# Recognition of an OmpH family protein by a nanobody

The target was an OmpH family outer membrane protein from a Xanthomonadales bacterium.

Target sequence: MNIFRHILPACIIIIVATHSYAKKEEVDEVQEVQKLLGKAYELNYVDAAPVEISFIEKKIIQAKEFKEKRKKRDFSQIIAEIKADLKIVKKRYEINQLQKQLSHLKQSNIESQRILDDLQGQLQ

Starting nanobody (numbered sequentially along the chain): QVQLVESGGGLVQPGGSLRLSCAASGFSFRIISQGWYRQAPGKQRELVARFVSPSFTWYADSVKGRFTISGDNAKNTVYLQMNSLKPEDTAVYYCNANVLPDEDEDEADSYWGQGTQVTVSS

Structure prediction before any mutation:
């Protein structure tokens, strides 16, 4: 990018820069939620929350339709819903991981208690 | 009600290619997305590639540039073209699909194939 050693392009540069920023931000909302969904795929959230991921995928299809039909209120609402649903998916995954850890610790405690009971029985 | 039928697995030498297919069949369903997962012995199952209709694709970093997912929505079929295969690609590959029943509702379902073995041996 040859911005500008040359002062003459300053107005052109300003116009191009503001136009580019505005268009990128407006176009990026569907791409933004698609990137967030990609991270959910990468972290294997589909295995932990397959139904919730399916609803997000459906809502992305709906978001593209609302954008094409220029239904701005419906589009903003469904984008917000997708983002909220992705937070729920993350929490469900975190809960599932904690439940796995708890189950492992409970099994370890059961084995330790069995060993202790055996030793105490020998002292009677 | 949806059945996924996988094909195309096998044994191949490093640097070779395979093409996996996953055809969905059943009654009264609409596919939202299809993808491929893999599980190597002793490892967790991982997503390899996913296609969300009509045009969103996702790839794991380990396969980008080597694998290509494509879909034929009219046939409810997804393909995984695997090029430049490496021994670390050895795994059972599972197809998955997320579908809407004919619905009324908020009931999406997820379906899995039985898997196809891909073995890359030097």
């Amino acid at each position: 990018m040859n911005i500008f050693r040359h002062i003459l392009p300053a107005c052109i540069i300003i116009i191009v820069a503001t136009h580019s920023y505005a268009k990128k931000e407006e176009v990026d909302e569907v791409q933004e939620v698609q990137k967030l969904l990609g991270k959910a795929y990468e972290l294997n959230y589909v295995d932990a929350a397959p139904v919730e991921i399916s609803f997000i995928e459906k809502k992305i299809i709906q978001a593209k339709e609302f954008k094409e039909k220029r239904k701005k209120r419906d589009f903003s609402q469904i984008i917000a819903e997708i983002k909220a649903d992705l937070k729920i998916v993350k929490k469900r995954y975190e809960i599932n991981q904690l439940q796995k850890q708890l189950s492992h610790l409970k099994q370890s405690n059961i084995e330790s208690q069995r060993i202790l009971d055996d030793l105490q029985g020998q002292l009677q | 009600q949806v059945q996924l039928v996988e094909s195309g697995g096998g044994l191949v030498q490093p640097g070779g290619s395979l093409r996996l297919s996953c055809a969905a069949s059943g009654f009264s369903f609409r596919i939202i997305s299809q993808g491929w997962y893999r599980q190597a012995p002793g490892k967790q199952r991982e997503l390899v590639a996913r296609f969300v209709s009509p045009s969103f694709t996702w790839y794991a970093d380990s396969v980008k540039g080597r694998f290509t997912i494509s879909g034929d929505n009219a046939k409810n079929t997804v393909y995984l073209q695997m090029n430049s295969l490496k021994p670390e690609d050895t795994a059972v590959y599972y197809c998955n699909a997320n579908v809407l029943p004919d619905e009324d509702e908020d009931e999406a379902d997820s379906y899995w194939g039985q898997g196809t073995q891909v073995t890359v041996s030097s």

All structures and binding outcomes described here were computed rather than measured.

## 1. Candidate R50L

For R50L, the predicted verdict was far worse binding than the starting design. Binder Arg50, in CDR2, had rested against target Tyr41 and formed a salt bridge with target Glu57. With leucine there, the nanobody could not be placed reliably. Leucine lacks both the charge and the reach of arginine, so the missing salt bridge was a likely cause. The starting design was retained.

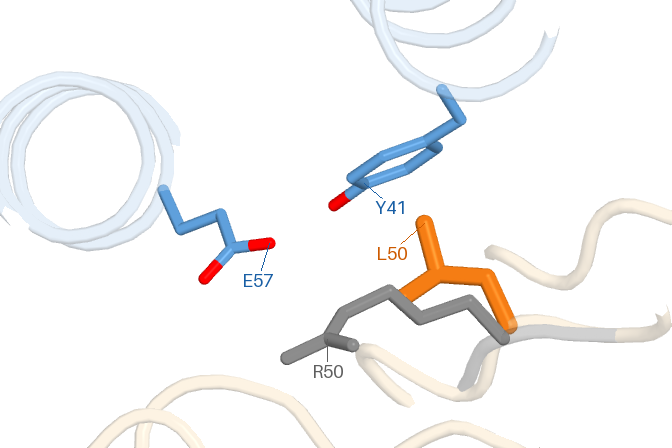
R50L laid onto the earlier pose beside target Tyr41 and Glu57, with the old side chain gray, the new one orange and target residues blue. Here and below, any dashes link polar atoms that lie close in one sampled model; only those that persist from model to model count as bonds in the text.

## 2. Candidate D109E

The point about D109E was that it left the predicted interaction essentially alone. Neither aspartate nor the longer glutamate made a lasting target contact from this CDR3 position, and the mutation was not kept.

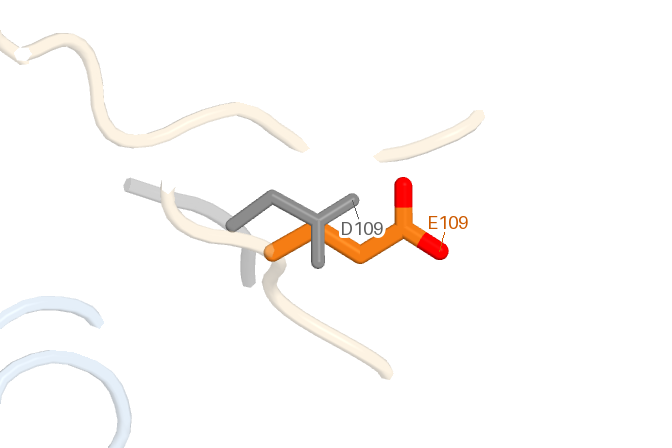
D109E, with no target residue near enough to be drawn.

## 3. Candidate S33D+A108P

Once S33D+A108P was introduced, the nanobody became a far weaker predicted binder. Its Ser33 had hydrogen-bonded to target Glu57, and its Ala108 had leaned on target Phe55; the candidate had no dependable binding orientation. Aspartate may have repelled Glu57, or proline may have constrained CDR3 unfavorably, but the effects could not be separated. Both mutations were discarded.

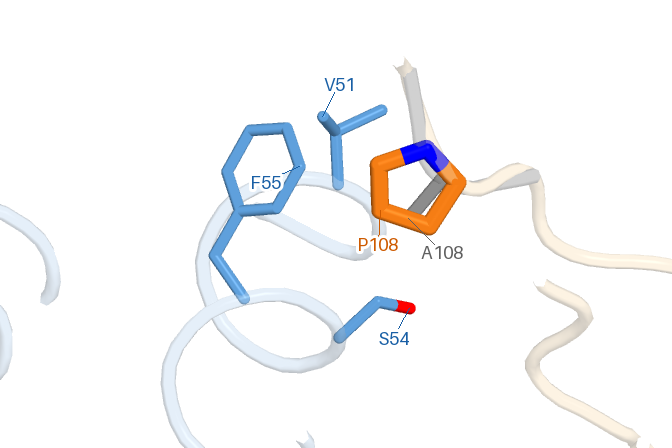
A108P laid onto the earlier pose, with target Val51, Ser54 and Phe55.

## 4. Candidate R50F+W58D+D106V+D109N

In the presence of R50F+W58D+D106V+D109N, modelled binding appeared greatly diminished. No convincing complex emerged. Besides losing Arg50, the binder lost Trp58, which had covered target Gly38, Tyr41 and Glu42 and hydrogen-bonded to the Gly38 backbone. A small acid near Glu42 was plausibly a poor substitute for that broad ring. Binder Asp106 and Asp109 had made little or no contact, making them less likely causes. The starting design stayed.

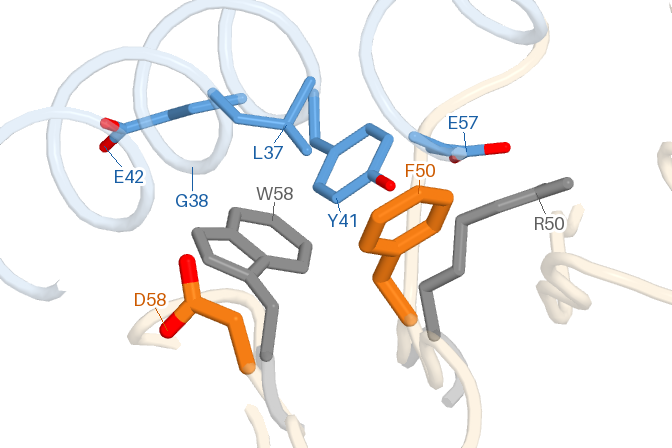
R50F+W58D laid onto the earlier pose, with target Leu37, Gly38, Tyr41, Glu42 and Glu57.

## 5. Candidate F56G+L100V+A108G+S110K

The F56G+L100V+A108G+S110K candidate was assessed next, and its predicted binding was far weaker than that of the best design so far. Binder Phe56, Leu100 and Ala108 had lain against target Gln34, Lys58 and Phe55, respectively, while binder Ser110 had grazed target Pro50. Afterward, the binder's placement was uncertain. Smaller side chains probably removed useful surface, and the glycines may have loosened the loops. None of the mutations was kept.

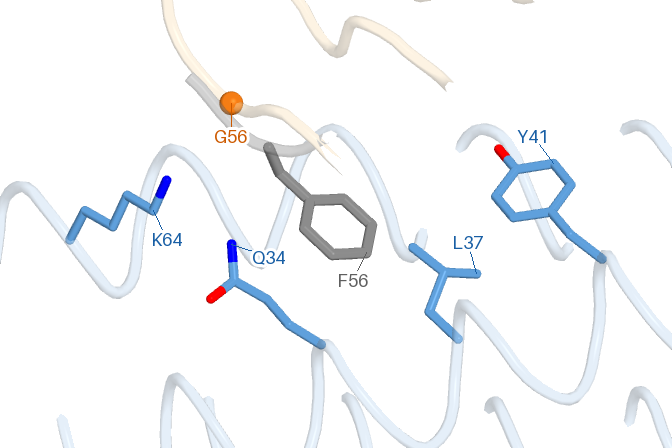
F56G with target Gln34, Leu37, Tyr41 and Lys64.

## 6. Candidate I32H+A108I

For I32H+A108I, the computed verdict was far better binding. In CDR1, binder Ile32 had sat against target Ser54, Glu57 and Lys58, all polar; histidine supplied a hydrogen bond to Ser54. In CDR3, the larger Ile108 met target Ser54, whereas alanine had met Phe55. Binder Ser55 also gained a hydrogen bond to target Lys64, although binder Arg45 lost its salt bridge with target Asp47.

Better polar matching and fuller packing could each have contributed. The pair was carried forward as the best design so far.

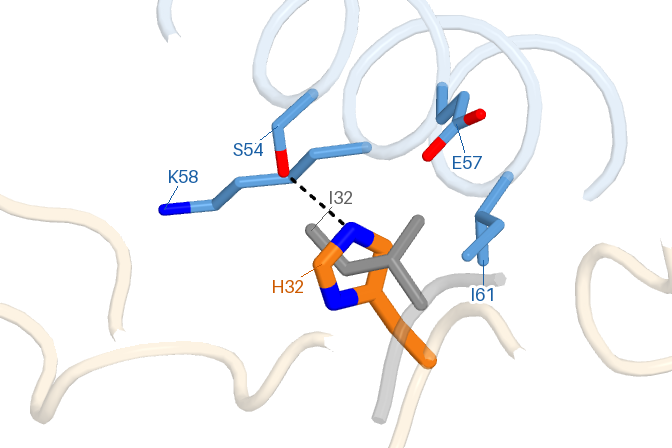
I32H with target Ser54, Glu57, Lys58 and Ile61.

## 7. Candidate S33A

The thing to know about S33A was that it strengthened the predicted interaction. Alanine gave up serine's hydrogen bond to target Glu57 and only brushed that residue. However, neighboring binder His32 now hydrogen-bonded to Glu57 and settled against target Ser54, suggesting that histidine had taken over serine's role.

Binder Arg45 gained a backbone hydrogen bond with target Asn44, while some CDR2 contacts disappeared, including the bond from binder Ser55 to target Lys64. S33A was kept.

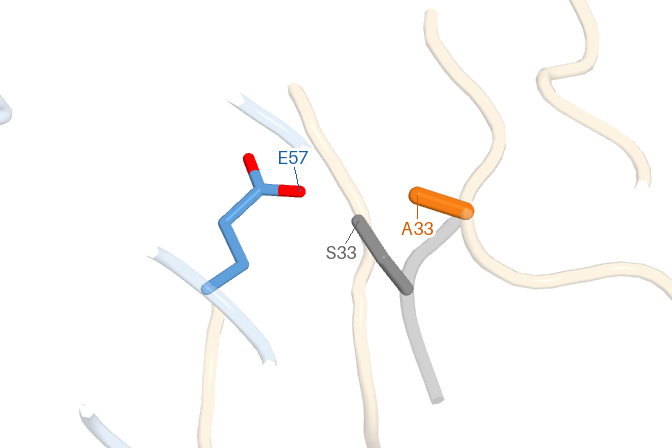
S33A with target Glu57.

## 8. Candidate S55R+D106N

Once S55R+D106N was introduced, the nanobody was predicted to bind neither more tightly nor more weakly. Binder position 55 still only skimmed target Lys64, as position 106 did target Phe55. Some contacts lapsed elsewhere, including that between binder Leu100 and target Lys58, without an evident net cost. The pair was not adopted.

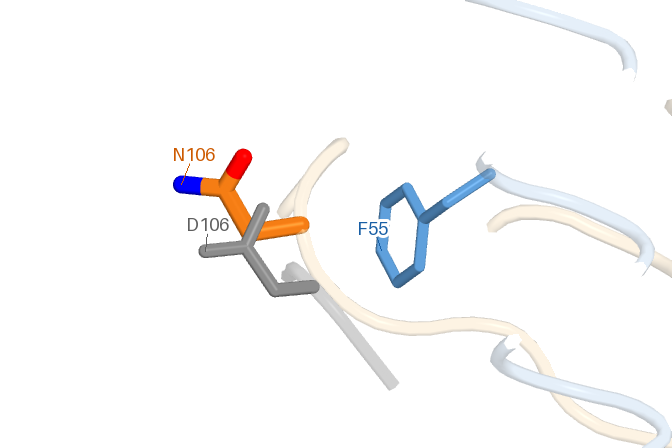
D106N with target Phe55.

## 9. Candidate A33G+R50Y+L100Y+I108L

With A33G+R50Y+L100Y+I108L present, computed binding appeared sharply reduced. No trustworthy arrangement of the complex remained. Binder Arg50 had contacted target Tyr41 and Val46 while pairing with Glu57, and tyrosine could not supply its charge. That was a plausible cause, but the mutations also altered binder Leu100 beside target Lys58, binder Ile108 beside target Val51 and Ser54, and binder Ala33 near Glu57. The set was rejected.

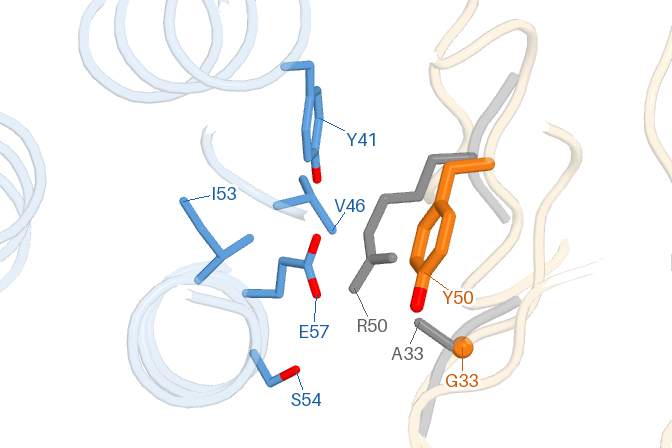
R50Y+A33G laid onto the earlier pose, with target Tyr41, Val46, Ile53, Ser54 and Glu57.

## 10. Candidate F56L+N98I

When the F56L+N98I candidate was assessed, its predicted binding was on par with that of the best design so far. Binder Phe56 had touched target Leu37, Glu57, Ile60 and Ile61; leucine kept Glu57 and Ile60 and reached Gln34. Binder position 98 remained marginal.

Elsewhere, gains and losses may have cancelled: binder Trp58 gained a hydrogen bond to the backbone of target Gly38, while the framework lost backbone hydrogen bonds with target Asn44. The candidate was set aside.

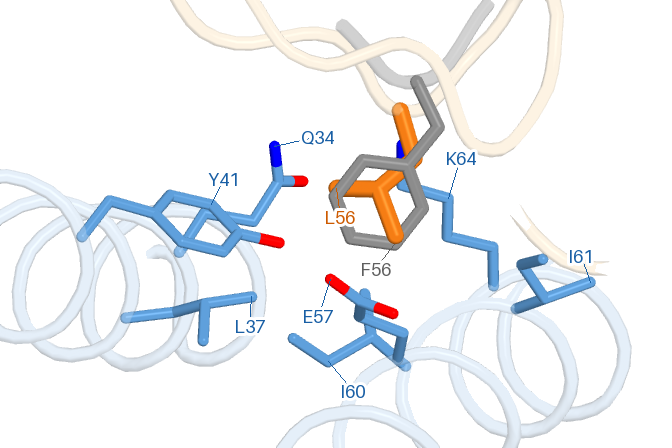
F56L with target Gln34, Leu37, Tyr41, Glu57, Ile60, Ile61 and Lys64.

## 11. Candidate S55R+F56L+L100H+E103G

For S55R+F56L+L100H+E103G, the predicted verdict was better binding. Where binder Ser55 had hardly reached target Lys64, arginine made a backbone hydrogen bond with it and a salt bridge with target Glu68. Binder Leu56 exchanged target Leu37 for Gln34 while retaining Glu57, Ile60 and Ile61. Binder His100 replaced leucine's simple contact with target Lys58 by a hydrogen bond, and position 103 stayed clear of the target.

S55R and F56L had each appeared in neutral candidates, so the gain may have depended on their combination or on the other mutations. All four were carried forward.

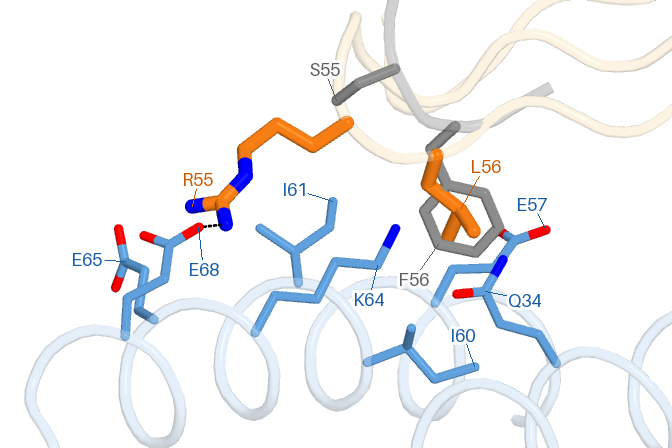
F56L+S55R with target Gln34, Glu57, Ile60, Ile61, Lys64, Glu65 and Glu68.

## 12. Candidate V52D

What mattered about V52D was that it greatly weakened the modelled interaction. Binder Val52, in CDR2, had rested against target Glu57, so aspartate brought negative charges together. Binder Leu56 also lost contact with target Ile61, and binder His100 lost its hydrogen bond to target Lys58. Repulsion and the cost of stripping water from a carboxylate were likely explanations. Valine was retained.

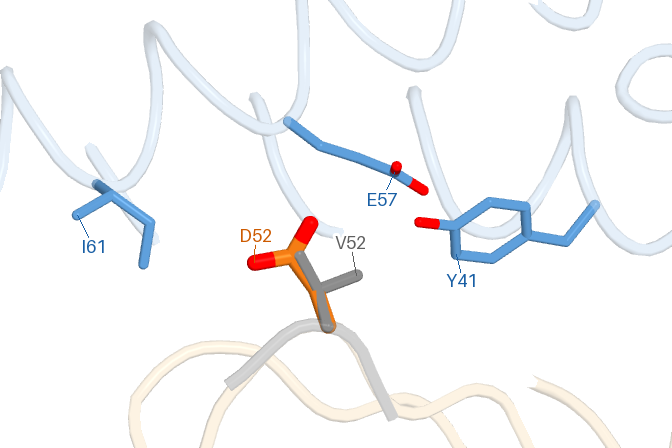
V52D with target Tyr41, Glu57 and Ile61.

## 13. Candidate R50I

Once R50I was introduced, the nanobody became a much weaker binder in the prediction. Isoleucine still touched target Tyr41, but the Val46 contact and Glu57 salt bridge were gone. The nanobody shifted, bringing its His32 and Ala33 to Tyr41 and drawing its Leu47 away. Together with R50L, this suggested that arginine's length and charge held the binder in register. Arg50 stayed.

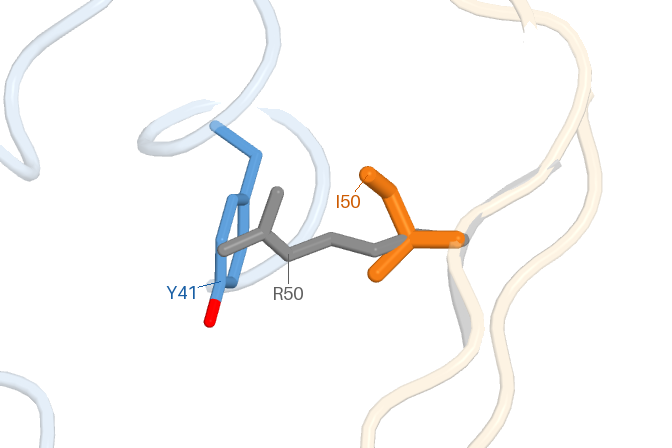
R50I with target Tyr41, the old binder laid onto the new pose.

## 14. Candidate H32R+E105Q

In the presence of H32R+E105Q, predicted binding appeared diminished. Binder Arg32 lacked histidine's hydrogen bond to target Glu57 and placed a positive charge against target Lys58. Meanwhile, E105Q removed a CDR3 salt bridge with that lysine, and binder His100 lost its hydrogen bond to it. Both mutations plausibly made the surroundings of Lys58 less favorable, though their shares were unknown. Neither was kept.

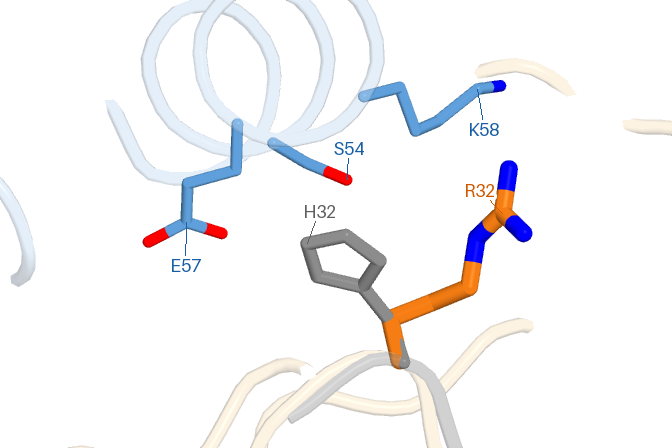
H32R with target Ser54, Glu57 and Lys58.

## 15. Candidate L56F+W58Y+H100F+E107Y

Assessed against the best design so far, L56F+W58Y+H100F+E107Y gave weaker predicted binding. Binder Tyr58 touched only target Tyr41, where tryptophan had also covered Gly38 and Glu42. Binder Phe100 lay against target Lys58 but could not replace histidine's hydrogen bond. Binder Phe56 traded target Gln34 for Leu37, and position 107 remained peripheral.

Binder Arg55 also lost its links to target Lys64 and Glu68. New hydrogen bonds to target Ser54 apparently did not compensate. No single mutation could be blamed, and the set was dropped.

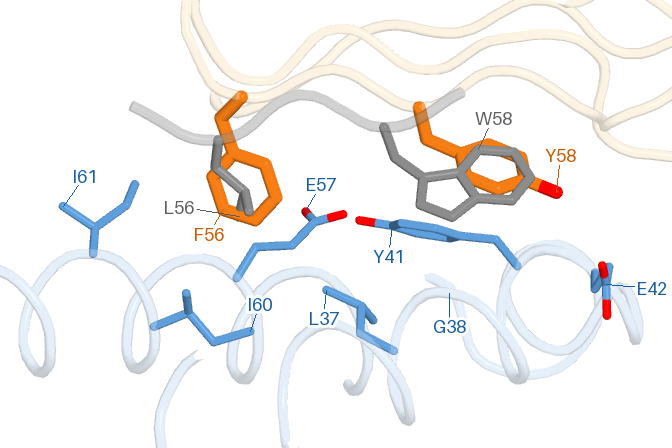
L56F+W58Y with target Leu37, Gly38, Tyr41, Glu42, Glu57, Ile60 and Ile61.

## 16. Candidate P54D

For P54D, the computed verdict was no appreciable difference. Neither residue at this CDR2 position engaged the target consistently, which probably explained why aspartate was tolerated here but not at binder position 52. Proline was retained.

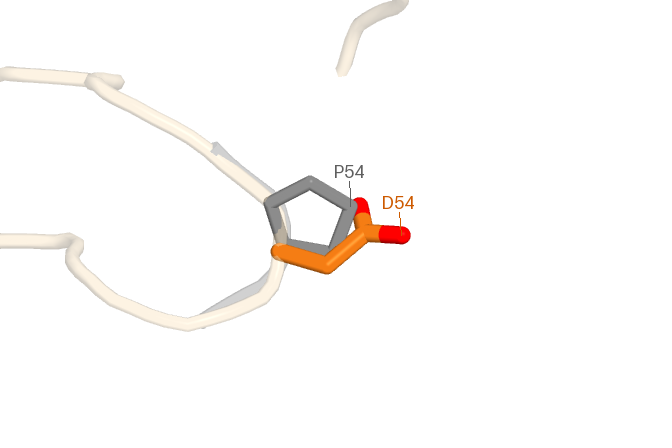
P54D, with no target residue near enough to be drawn.

## The resulting design and what the predictions favored

Candidate 11 was the best overall. It carried I32H+S33A+S55R+F56L+L100H+E103G+A108I and was predicted to bind far better than the starting design, with a confidently modelled interface.

Final sequence: QVQLVESGGGLVQPGGSLRLSCAASGFSFRIHAQGWYRQAPGKQRELVARFVSPRLTWYADSVKGRFTISGDNAKNTVYLQMNSLKPEDTAVYYCNANVHPDGDEDEIDSYWGQGTQVTVSS

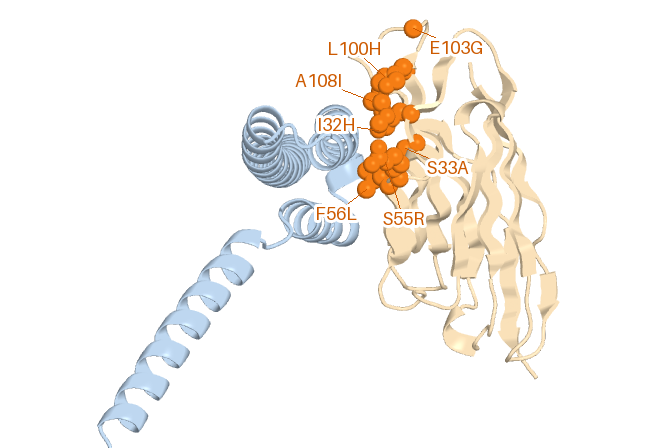
The whole final complex, with the target pale blue, the binder pale orange and side chains that differ from the start as orange spheres.

The predictions favored a binder organized around target Tyr41, Glu57 and Lys58, on a largely helical surface. The clearest preference was for arginine at binder position 50, spanning Tyr41 and Glu57; every candidate that replaced it fared far worse. Near Glu57, they also favored a hydrogen-bonding histidine at binder position 32, a small alanine at 33 and an uncharged valine at 52.

Other preferences rested on combined mutations and were less certain. Target Lys58 appeared to suit a hydrogen-bond partner and an acid, supplied by binder His100 and Glu105. The favored packing came from the binder's broad Trp58 over target Gly38, Tyr41 and Glu42, its hydrophobic Leu56 against target Ile60 and Ile61, and its bulky Ile108 against target Pro50, Val51 and Ser54. Binder Arg55 added a positive partner for target Glu68.

The predictions argued against placing acids beside target Glu57, adding positive charge beside target Lys58 or stripping the packing side chains down to glycine. Single mutations at binder positions 54 and 109, which made no lasting target contact, offered no predicted gain.